The target is a HEAT repeat domain-containing protein from Cystobacterineae, possibly a single domain of it.

Target sequence: MKSVQGAAQLSSMALMADWTLDSVTEATSTKPYQLIWVTDDEQSIVRFIDDFMIEVPYVYIESETPEYIVRAIQEFVDVYSQDEIRKLADSATTAEQLHLAVRLMALIAPPEFDPAFFEFFRKCLTFRDPTVQRKAILAIGYVGWKELFPVLEQLAKGDPDAEVRDVARIALEGFAKYGSSN

Starting minibinder sequence: MRRRSSKLRERERERERIEREILAWAEEYVRERGAKESDLAFLIALLRYLLWRKHFGSYKILVSKD

The two are predicted to dock like this:
Amino acid sequence: MKSVQGAAQLSSMALMADWTLDSVTEATSTKPYQLIWVTDDEQSIVRFIDDFMIEVPYVYIESETPEYIVRAIQEFVDVYSQDEIRKLADSATTAEQLHLAVRLMALIAPPEFDPAFFEFFRKCLTFRDPTVQRKAILAIGYVGWKELFPVLEQLAKGDPDAEVRDVARIALEGFAKYGSSN
Amino acid sequence: MRRRSSKLRERERERERIEREILAWAEEYVRERGAKESDLAFLIALLRYLLWRKHFGSYKILVSKD
């Protein structure tokens, strides 16, 4: 589903802030649709990303001083707060609720291991419904904590669903490539 | 006239280099394993995001309710 409202809101804000629209990336089978701005002081990049893989649009802010950009976006664009996302995760019980919550949690997950986020991801990765499991495997690709690898290994070896085993193996191969490139 | 700084251009060049490396690796993986096109897109998304976090660490993400 295309995100129209968030892109329009951010575009309006960027115009008022005198940001320069640097480029637009058209969606392909391997690249998401993106609008890319440079801030007026030329120190930051702000991207609107309609990410077809995780199926949630988001703003990616690349800045050494992101706080003023975050506050401006929160005022002009309809975004989830961190608290709203955590509440969605805490209350999620159905597959549909977990499909959404796991993607949102993955996008806001901190770069370092966090035990509350980890427990939520582990719950989704071992959930009874394999559609939740597969969505969680995709989502934790956006997280990348080494603590998640043993859970993926168990899924690849022994989950009863063949597609879950296959996707878990592919994810492990990607993680191994990333770590070995260091 | 407004232009990106040379530092931002360097960041964009490095991002493009990383994305080319990811694409090349993912295409090789899919070819060697006989995997599906959806597996290619998945690997690219996975690796792009991990490498973005590693190489461009000063970032924030805000999720649109759209």

All structures and binding effects described here are computed, and none has been measured.

What happens if the binder takes Arg2Gln near its N-terminus, with Phe42Leu and Lys54Ser in its second helix? The modelled interaction stays about the same, so the starting design remains the parent sequence, on which the next step builds. Phe42 lies among the target's Met53, Leu138, Val167, Ile170 and Ala171, whereas leucine only grazes Ile170. The other two positions give up contacts that were already faint. The contacts do not explain why leaving this hydrophobic patch costs so little.

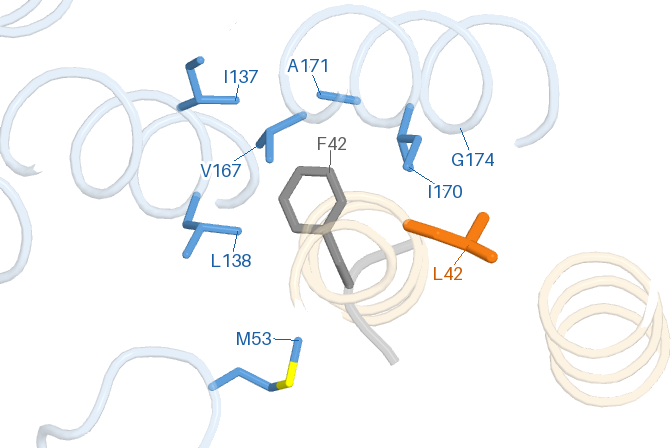
Phe42Leu beside the target's Met53, Leu138, Val167, Ile170 and Ala171, with the old side chain gray, the new one orange and target residues blue. Dashes in these pictures mark polar contacts in a single prediction; some don't hold up in repeat predictions, and the text doesn't count them.

How does the binder fare with Ser5His, Trp25Arg and Lys54Leu? The modelled interaction gets weaker, and the substitutions are dropped. Trp25, in the first helix, rests against the target's Gly174 and Lys177, while arginine finds no lasting partner. A glycine leaves room on a helix surface for a flat ring, so losing the tryptophan is a plausible cause, although the step does not separate it from the other changes.

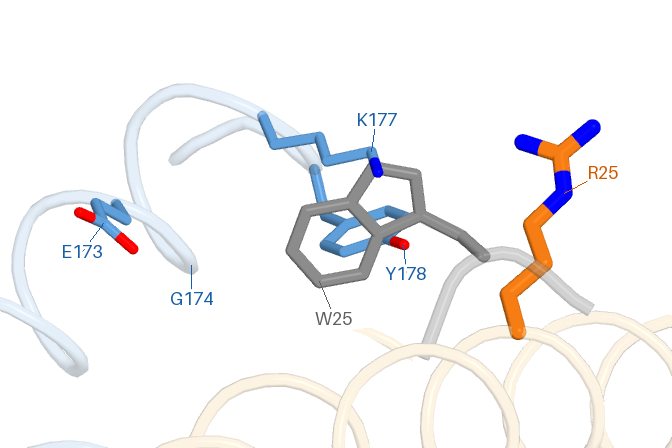
Trp25Arg near the target's Glu173, Gly174, Lys177 and Tyr178.

What does Phe42Asp do on its own? It weakens the modelled interaction and is not kept. Of the ring's target partners, aspartate retains only Met53, and the binder's Leu46 also loses Gly174 and Phe175. Since leucine was tolerated here despite its sparse contact, the likely problem is a negative charge beside a hydrophobic patch, more than the smaller size.

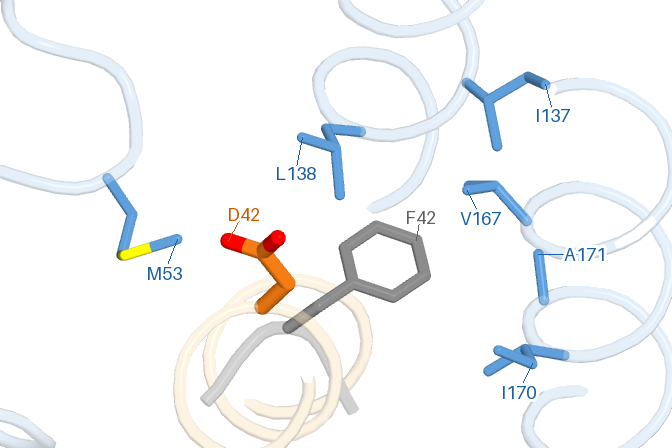
Phe42Asp with the target's Met53, Leu138, Val167, Ile170 and Ala171.

And Ser58His, at the beginning of the binder's strand? The modelled interaction is essentially unchanged, and the parent sequence stands. Both residues form a backbone hydrogen bond with the target's Ser63, a link that needs no particular side chain. Histidine also touches the target's Glu64, to no evident benefit.

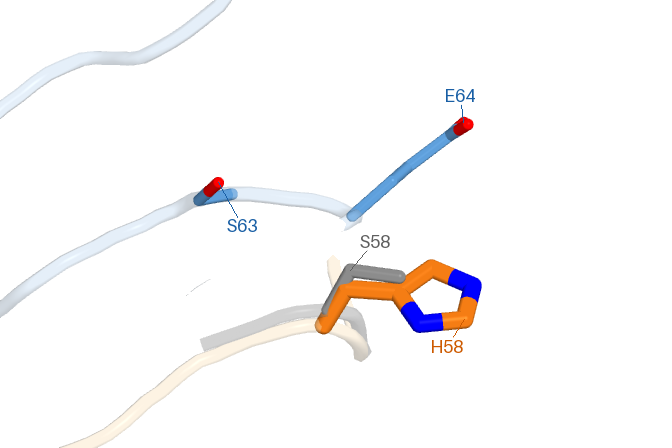
Ser58His next to the target's Ser63 and Glu64.

What comes of Arg48Leu and Trp52Gln in the second helix, together with Ile61Phe in the strand? The result is a weaker modelled interaction, and all three are discarded. Leucine cannot make Arg48's hydrogen bond to the backbone of the target's Thr30. Gln52 still meets the target's Tyr60, but offers less nonpolar surface than tryptophan. Phe61 keeps the target's Tyr58 and Tyr60 and adds Leu107. The helix changes may outweigh that gain, but no substitution is isolated.

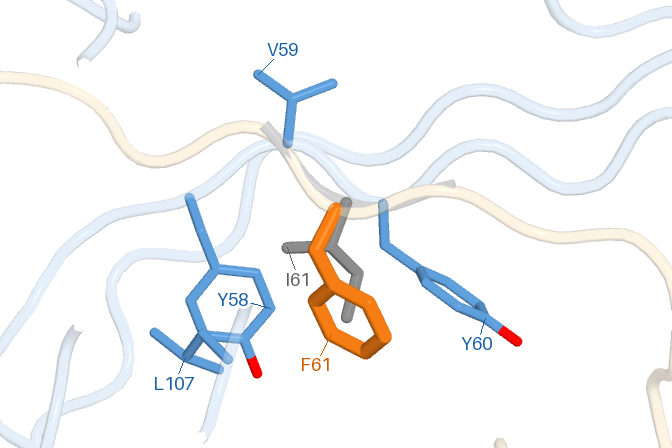
Ile61Phe among the target's Tyr58, Val59, Tyr60 and Leu107.

What if Leu50, in the second helix, becomes tyrosine? With Leu50Tyr the modelled interaction gets much stronger, and this variant becomes the parent sequence. Leucine touches the target's Gly144 and Phe175. Tyrosine keeps both, reaches Phe149 and Gly179, and forms a backbone-to-backbone hydrogen bond with Gly141. A site lined with glycines and phenylalanines offers both space and aromatic partners, which the longer, flat side chain probably fills better. Elsewhere, the binder's Glu21 gains a hydrogen bond with the target's Tyr178.

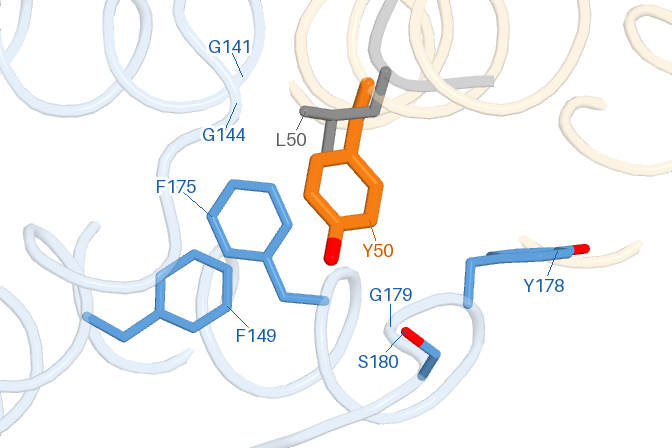
Leu50Tyr with the target's Gly141, Gly144, Phe149, Phe175 and Gly179.

How about Trp25Tyr in the first helix, Gly57Lys in the loop before the strand, and Leu62Pro in the strand itself? Together they strengthen the modelled interaction, and all three enter the parent sequence. Tyr25 preserves contact with the target's Gly174, Lys177 and Tyr178 and hydrogen-bonds to the backbone of Glu173. Lys57 forms a salt bridge with the target's Glu64, where glycine had no partner.

The strand also shifts. Leu62 paired with the backbone of the target's Val59 and touched Ile61, Val70, Ile73 and Val79, a role that now passes to the binder's own Ile61. Pro62 instead pairs with the target's Tyr80 and nestles against Ile85, Leu104, Leu107 and Ile108, nonpolar company that suits its ring. The gain belongs to the three substitutions as a set.

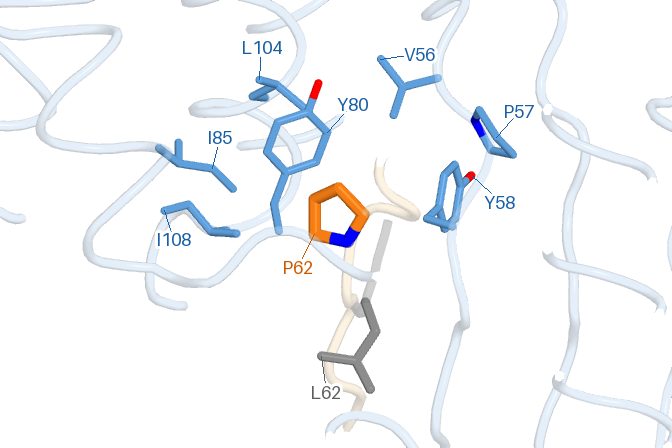
Leu62Pro, with the old binder laid onto the new pose, near the target's Tyr80, Ile85, Leu104 and Ile108.

What is the effect of Phe42Tyr, Leu43Tyr and Leu51Phe, all in the second helix? The modelled interaction becomes much weaker, so none is carried forward. Tyr42 holds the target's Leu138 and Val167 but loses Ile137, Ile170 and Ala171. Tyr43 adds Gly174 to its contact with Ile170, and Phe51 loses the leucine's hold on Tyr178. The added bulk may keep the helix from seating properly, though this step cannot say which position matters most.

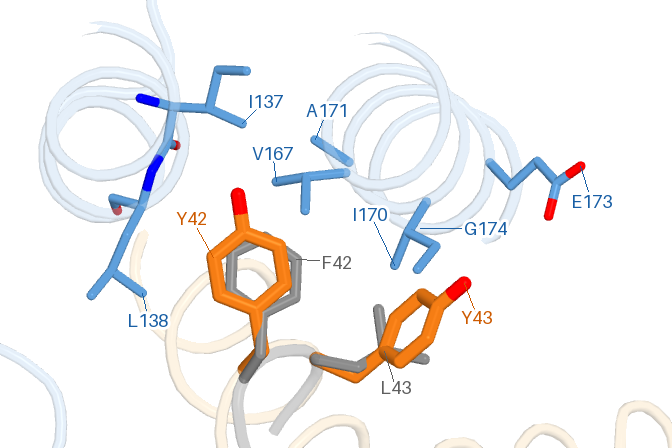
Phe42Tyr and Leu43Tyr beside the target's Ile137, Leu138, Val167, Ile170, Ala171 and Gly174.

Where do Asp39Lys and Arg53Lys in the second helix lead when combined with Ser58His? They leave the modelled interaction about where it was, and are not adopted. Lys39 replaces a like-charge approach to the target's Glu163 and Asp166 with salt bridges, although the binder's Lys36 loses its own bridge to Glu163. Arg53 hydrogen-bonds to the backbone of the target's Ala109, Pro110, Tyr142 and Val143, and lysine keeps only the bond to Ala109. His58 gives up the serine's hydrogen bond to the target's Tyr60. Gains and losses may cancel, or each may matter little.

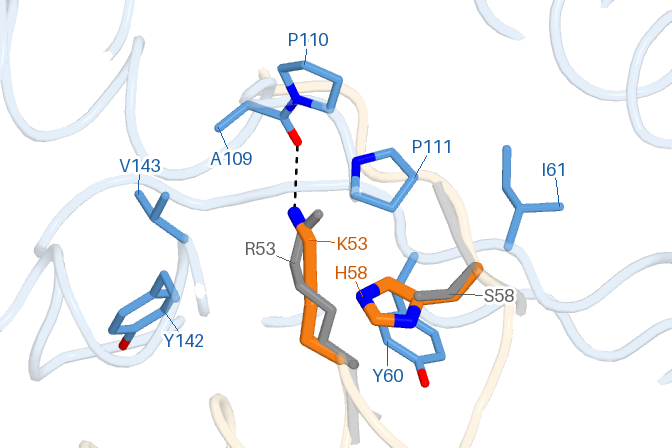
Arg53Lys and Ser58His with the target's Tyr60, Ala109, Pro110, Pro111, Tyr142 and Val143.

What follows from Ile44Ser in the second helix, plus Phe56Asp and Ser64Asn in the loops flanking the strand? A weaker modelled interaction follows, and the parent sequence is retained. Ser44 still touches the target's Thr30, and Asn64 keeps the same contacts with Asp78, Val79 and Tyr80. The clearest change is at position 56, where a ring lying against the target's Glu62 becomes a like charge beside it, while the binder's Arg11 loses its salt bridge to that glutamate. Repulsion is a reasonable but unproven explanation.

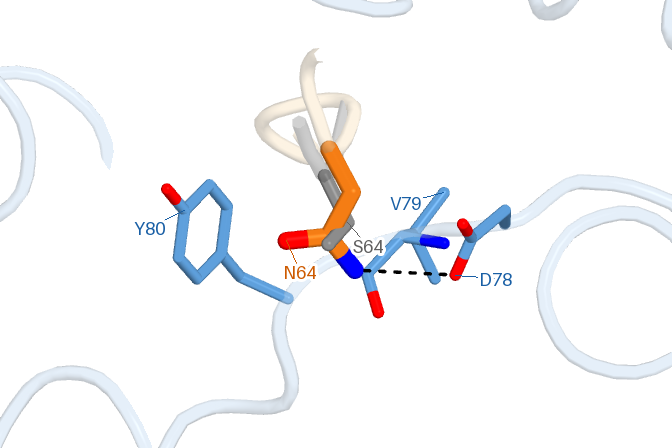
Ser64Asn alongside the target's Asp78, Val79 and Tyr80.

What does Lys65Gly do in the binder's C-terminal tail? It makes no real difference to the modelled interaction and is set aside. The lysine only brushes the target's Lys2 and Tyr80, and glycine still brushes Lys2. This side chain appears to contribute little.

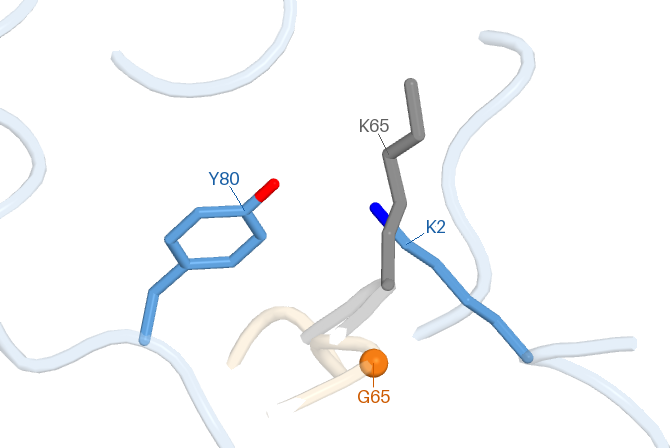
Lys65Gly near the target's Lys2 and Tyr80.

How does the binder respond to Ser5Gly near the N-terminus, with Glu21Asp and Tyr29Lys in the first helix? Its modelled interaction weakens, and the set is rejected. Position 5 remains marginal, and Asp21 keeps the hydrogen bond with the target's Tyr178. Tyr29 covers the target's Ile170 and hydrogen-bonds to Glu173, whereas lysine offers only a salt bridge to Glu173. The binder's Asp39 and Phe42 also lose Ile170, though Arg33 gains it. An exposed salt bridge may be poor compensation for this lost packing, but the other substitutions could share the cost.

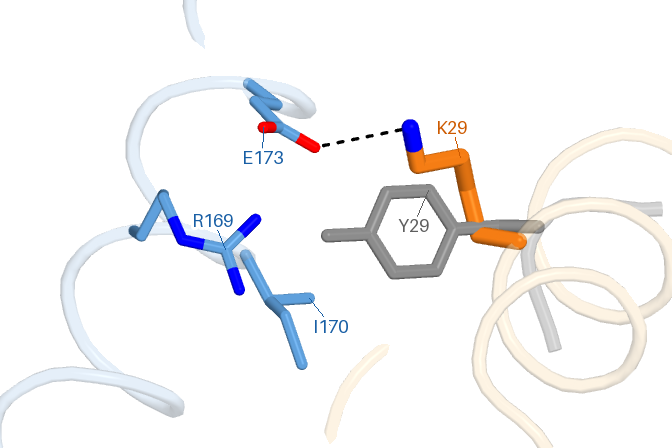
Tyr29Lys with the target's Arg169, Ile170 and Glu173.

What about Val63Met, just past the strand? The modelled interaction holds about level, and valine stays. Methionine preserves the backbone hydrogen bond with the target's Pro57, gives up Tyr58, and extends to Gly6, Leu10, Phe48 and Val59. The contacts do not show why this wider reach brings no gain.

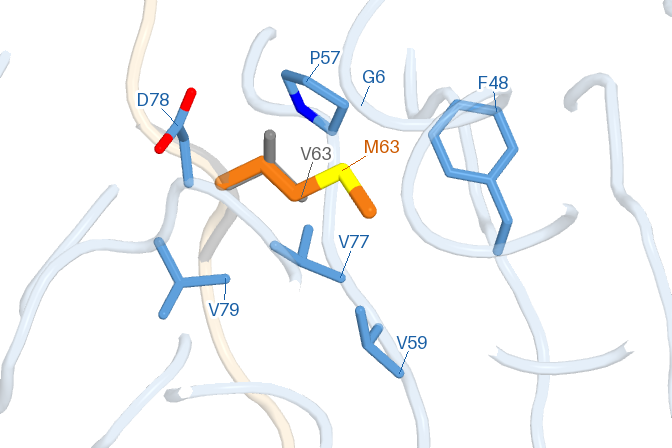
Val63Met among the target's Gly6, Phe48, Pro57 and Val59.

What happens when Leu43Tyr is made alone? The modelled interaction gets much weaker, and leucine is kept. Either side chain touches the target's Ile170, but with tyrosine the binder's Tyr25 loses its hydrogen bond to Glu173, Phe42 loses Ala171, and Tyr50 loses packing against Gly141. These scattered losses suggest that the ring is too large and disturbs how both helices sit. This substitution could by itself account for the earlier result with Phe42Tyr and Leu51Phe.

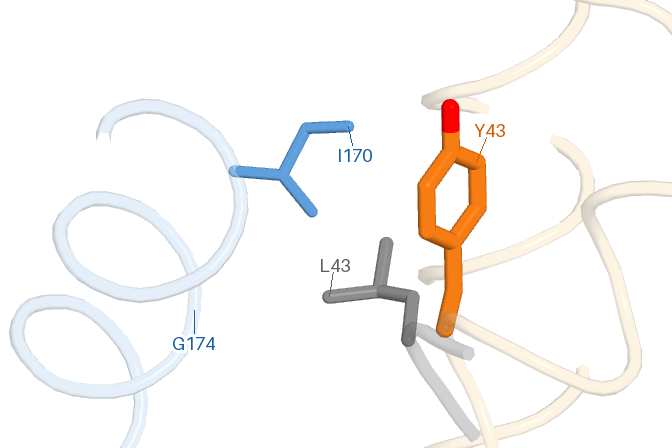
Leu43Tyr beside the target's Ile170 and Gly174.

And Leu47Ala, one helical turn along? This sharply weakens the modelled interaction and is not carried forward. Leu47 spans the target's Gly174 and Tyr178, while alanine reaches only Tyr178. The binder's Tyr25 also loses Gly174 and its hydrogen bond to Glu173. Because glycine has no side chain to fill the gap, the leucine probably supplies needed bulk and helps hold Tyr25 in place.

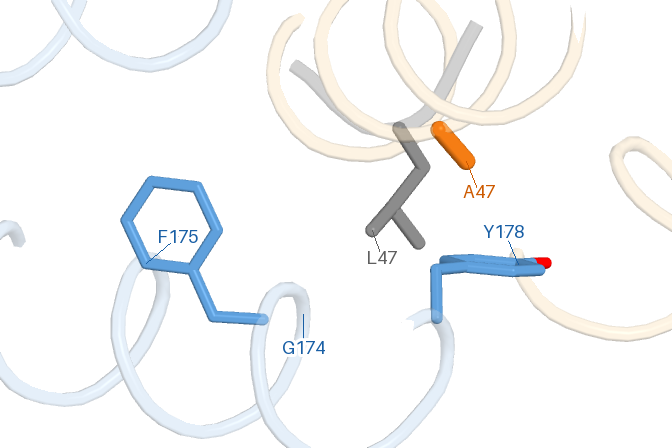
Leu47Ala with the target's Gly174, Phe175 and Tyr178.

What results from Tyr25Asp in the first helix, with Ala45Ser and Lys54Arg in the second? The modelled interaction is much weaker, and the parent sequence stands. Asp25 gains a salt bridge with the target's Lys177 and a hydrogen bond to Tyr178, but loses Gly174 and the bond to Glu173. Ser45 adds a hydrogen bond to the target's Tyr142, and Arg54 keeps the bond to Tyr178's backbone while reaching Asn182. As with Trp25Arg, losing the ring is a plausible cause, though neither step isolates it.

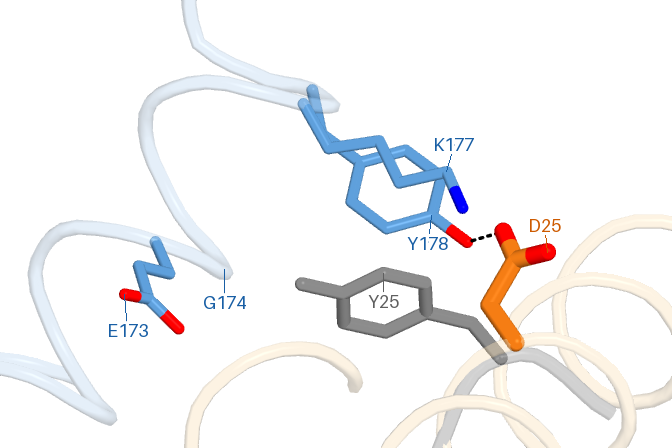
Tyr25Asp near the target's Glu173, Gly174, Lys177 and Tyr178.

The best design overall carries Trp25Tyr, Leu50Tyr, Gly57Lys and Leu62Pro. Its modelled interaction is much stronger than the starting design's, and its interface is predicted with confidence.

Final sequence: MRRRSSKLRERERERERIEREILAYAEEYVRERGAKESDLAFLIALLRYYLWRKHFKSYKIPVSKD

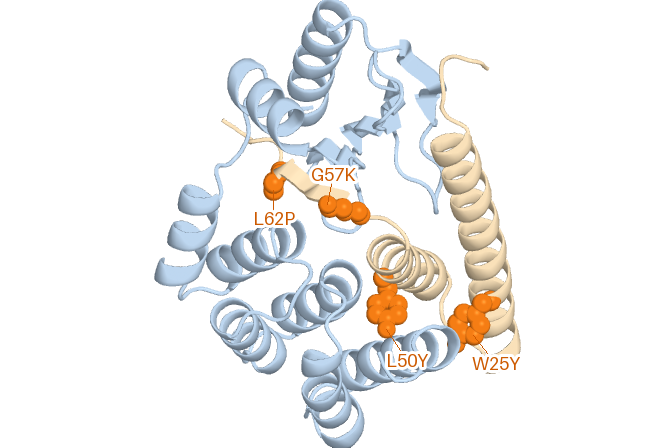
The whole final complex, with the target pale blue, the binder pale orange and the side chains that differ from the start as orange spheres.

For this target, the predictions favor a closely fitted hydrophobic face on the binder's second helix. The clearest preferences are tyrosine at position 50, between the target's glycines and Phe149 and Phe175, leucine at 43 against Ile170, and leucine at 47 over Gly174 and Tyr178. Position 42 suits a nonpolar residue such as phenylalanine. Evidence from combined substitutions also favors aromatic rings at 25 and 29, and a strand with Lys57 near the target's Glu64 and Pro62 against its Leu104, Leu107 and Ile108. Binder positions 58, 63 and 65 tolerate the changes tried.

The predictions argue against aspartate at 42, a bulky ring at 43 and a side chain as short as alanine at 47. Less directly, they discourage an acid beside the target's Glu62, and trading a well-seated ring for a charged residue, even one that gains a salt bridge.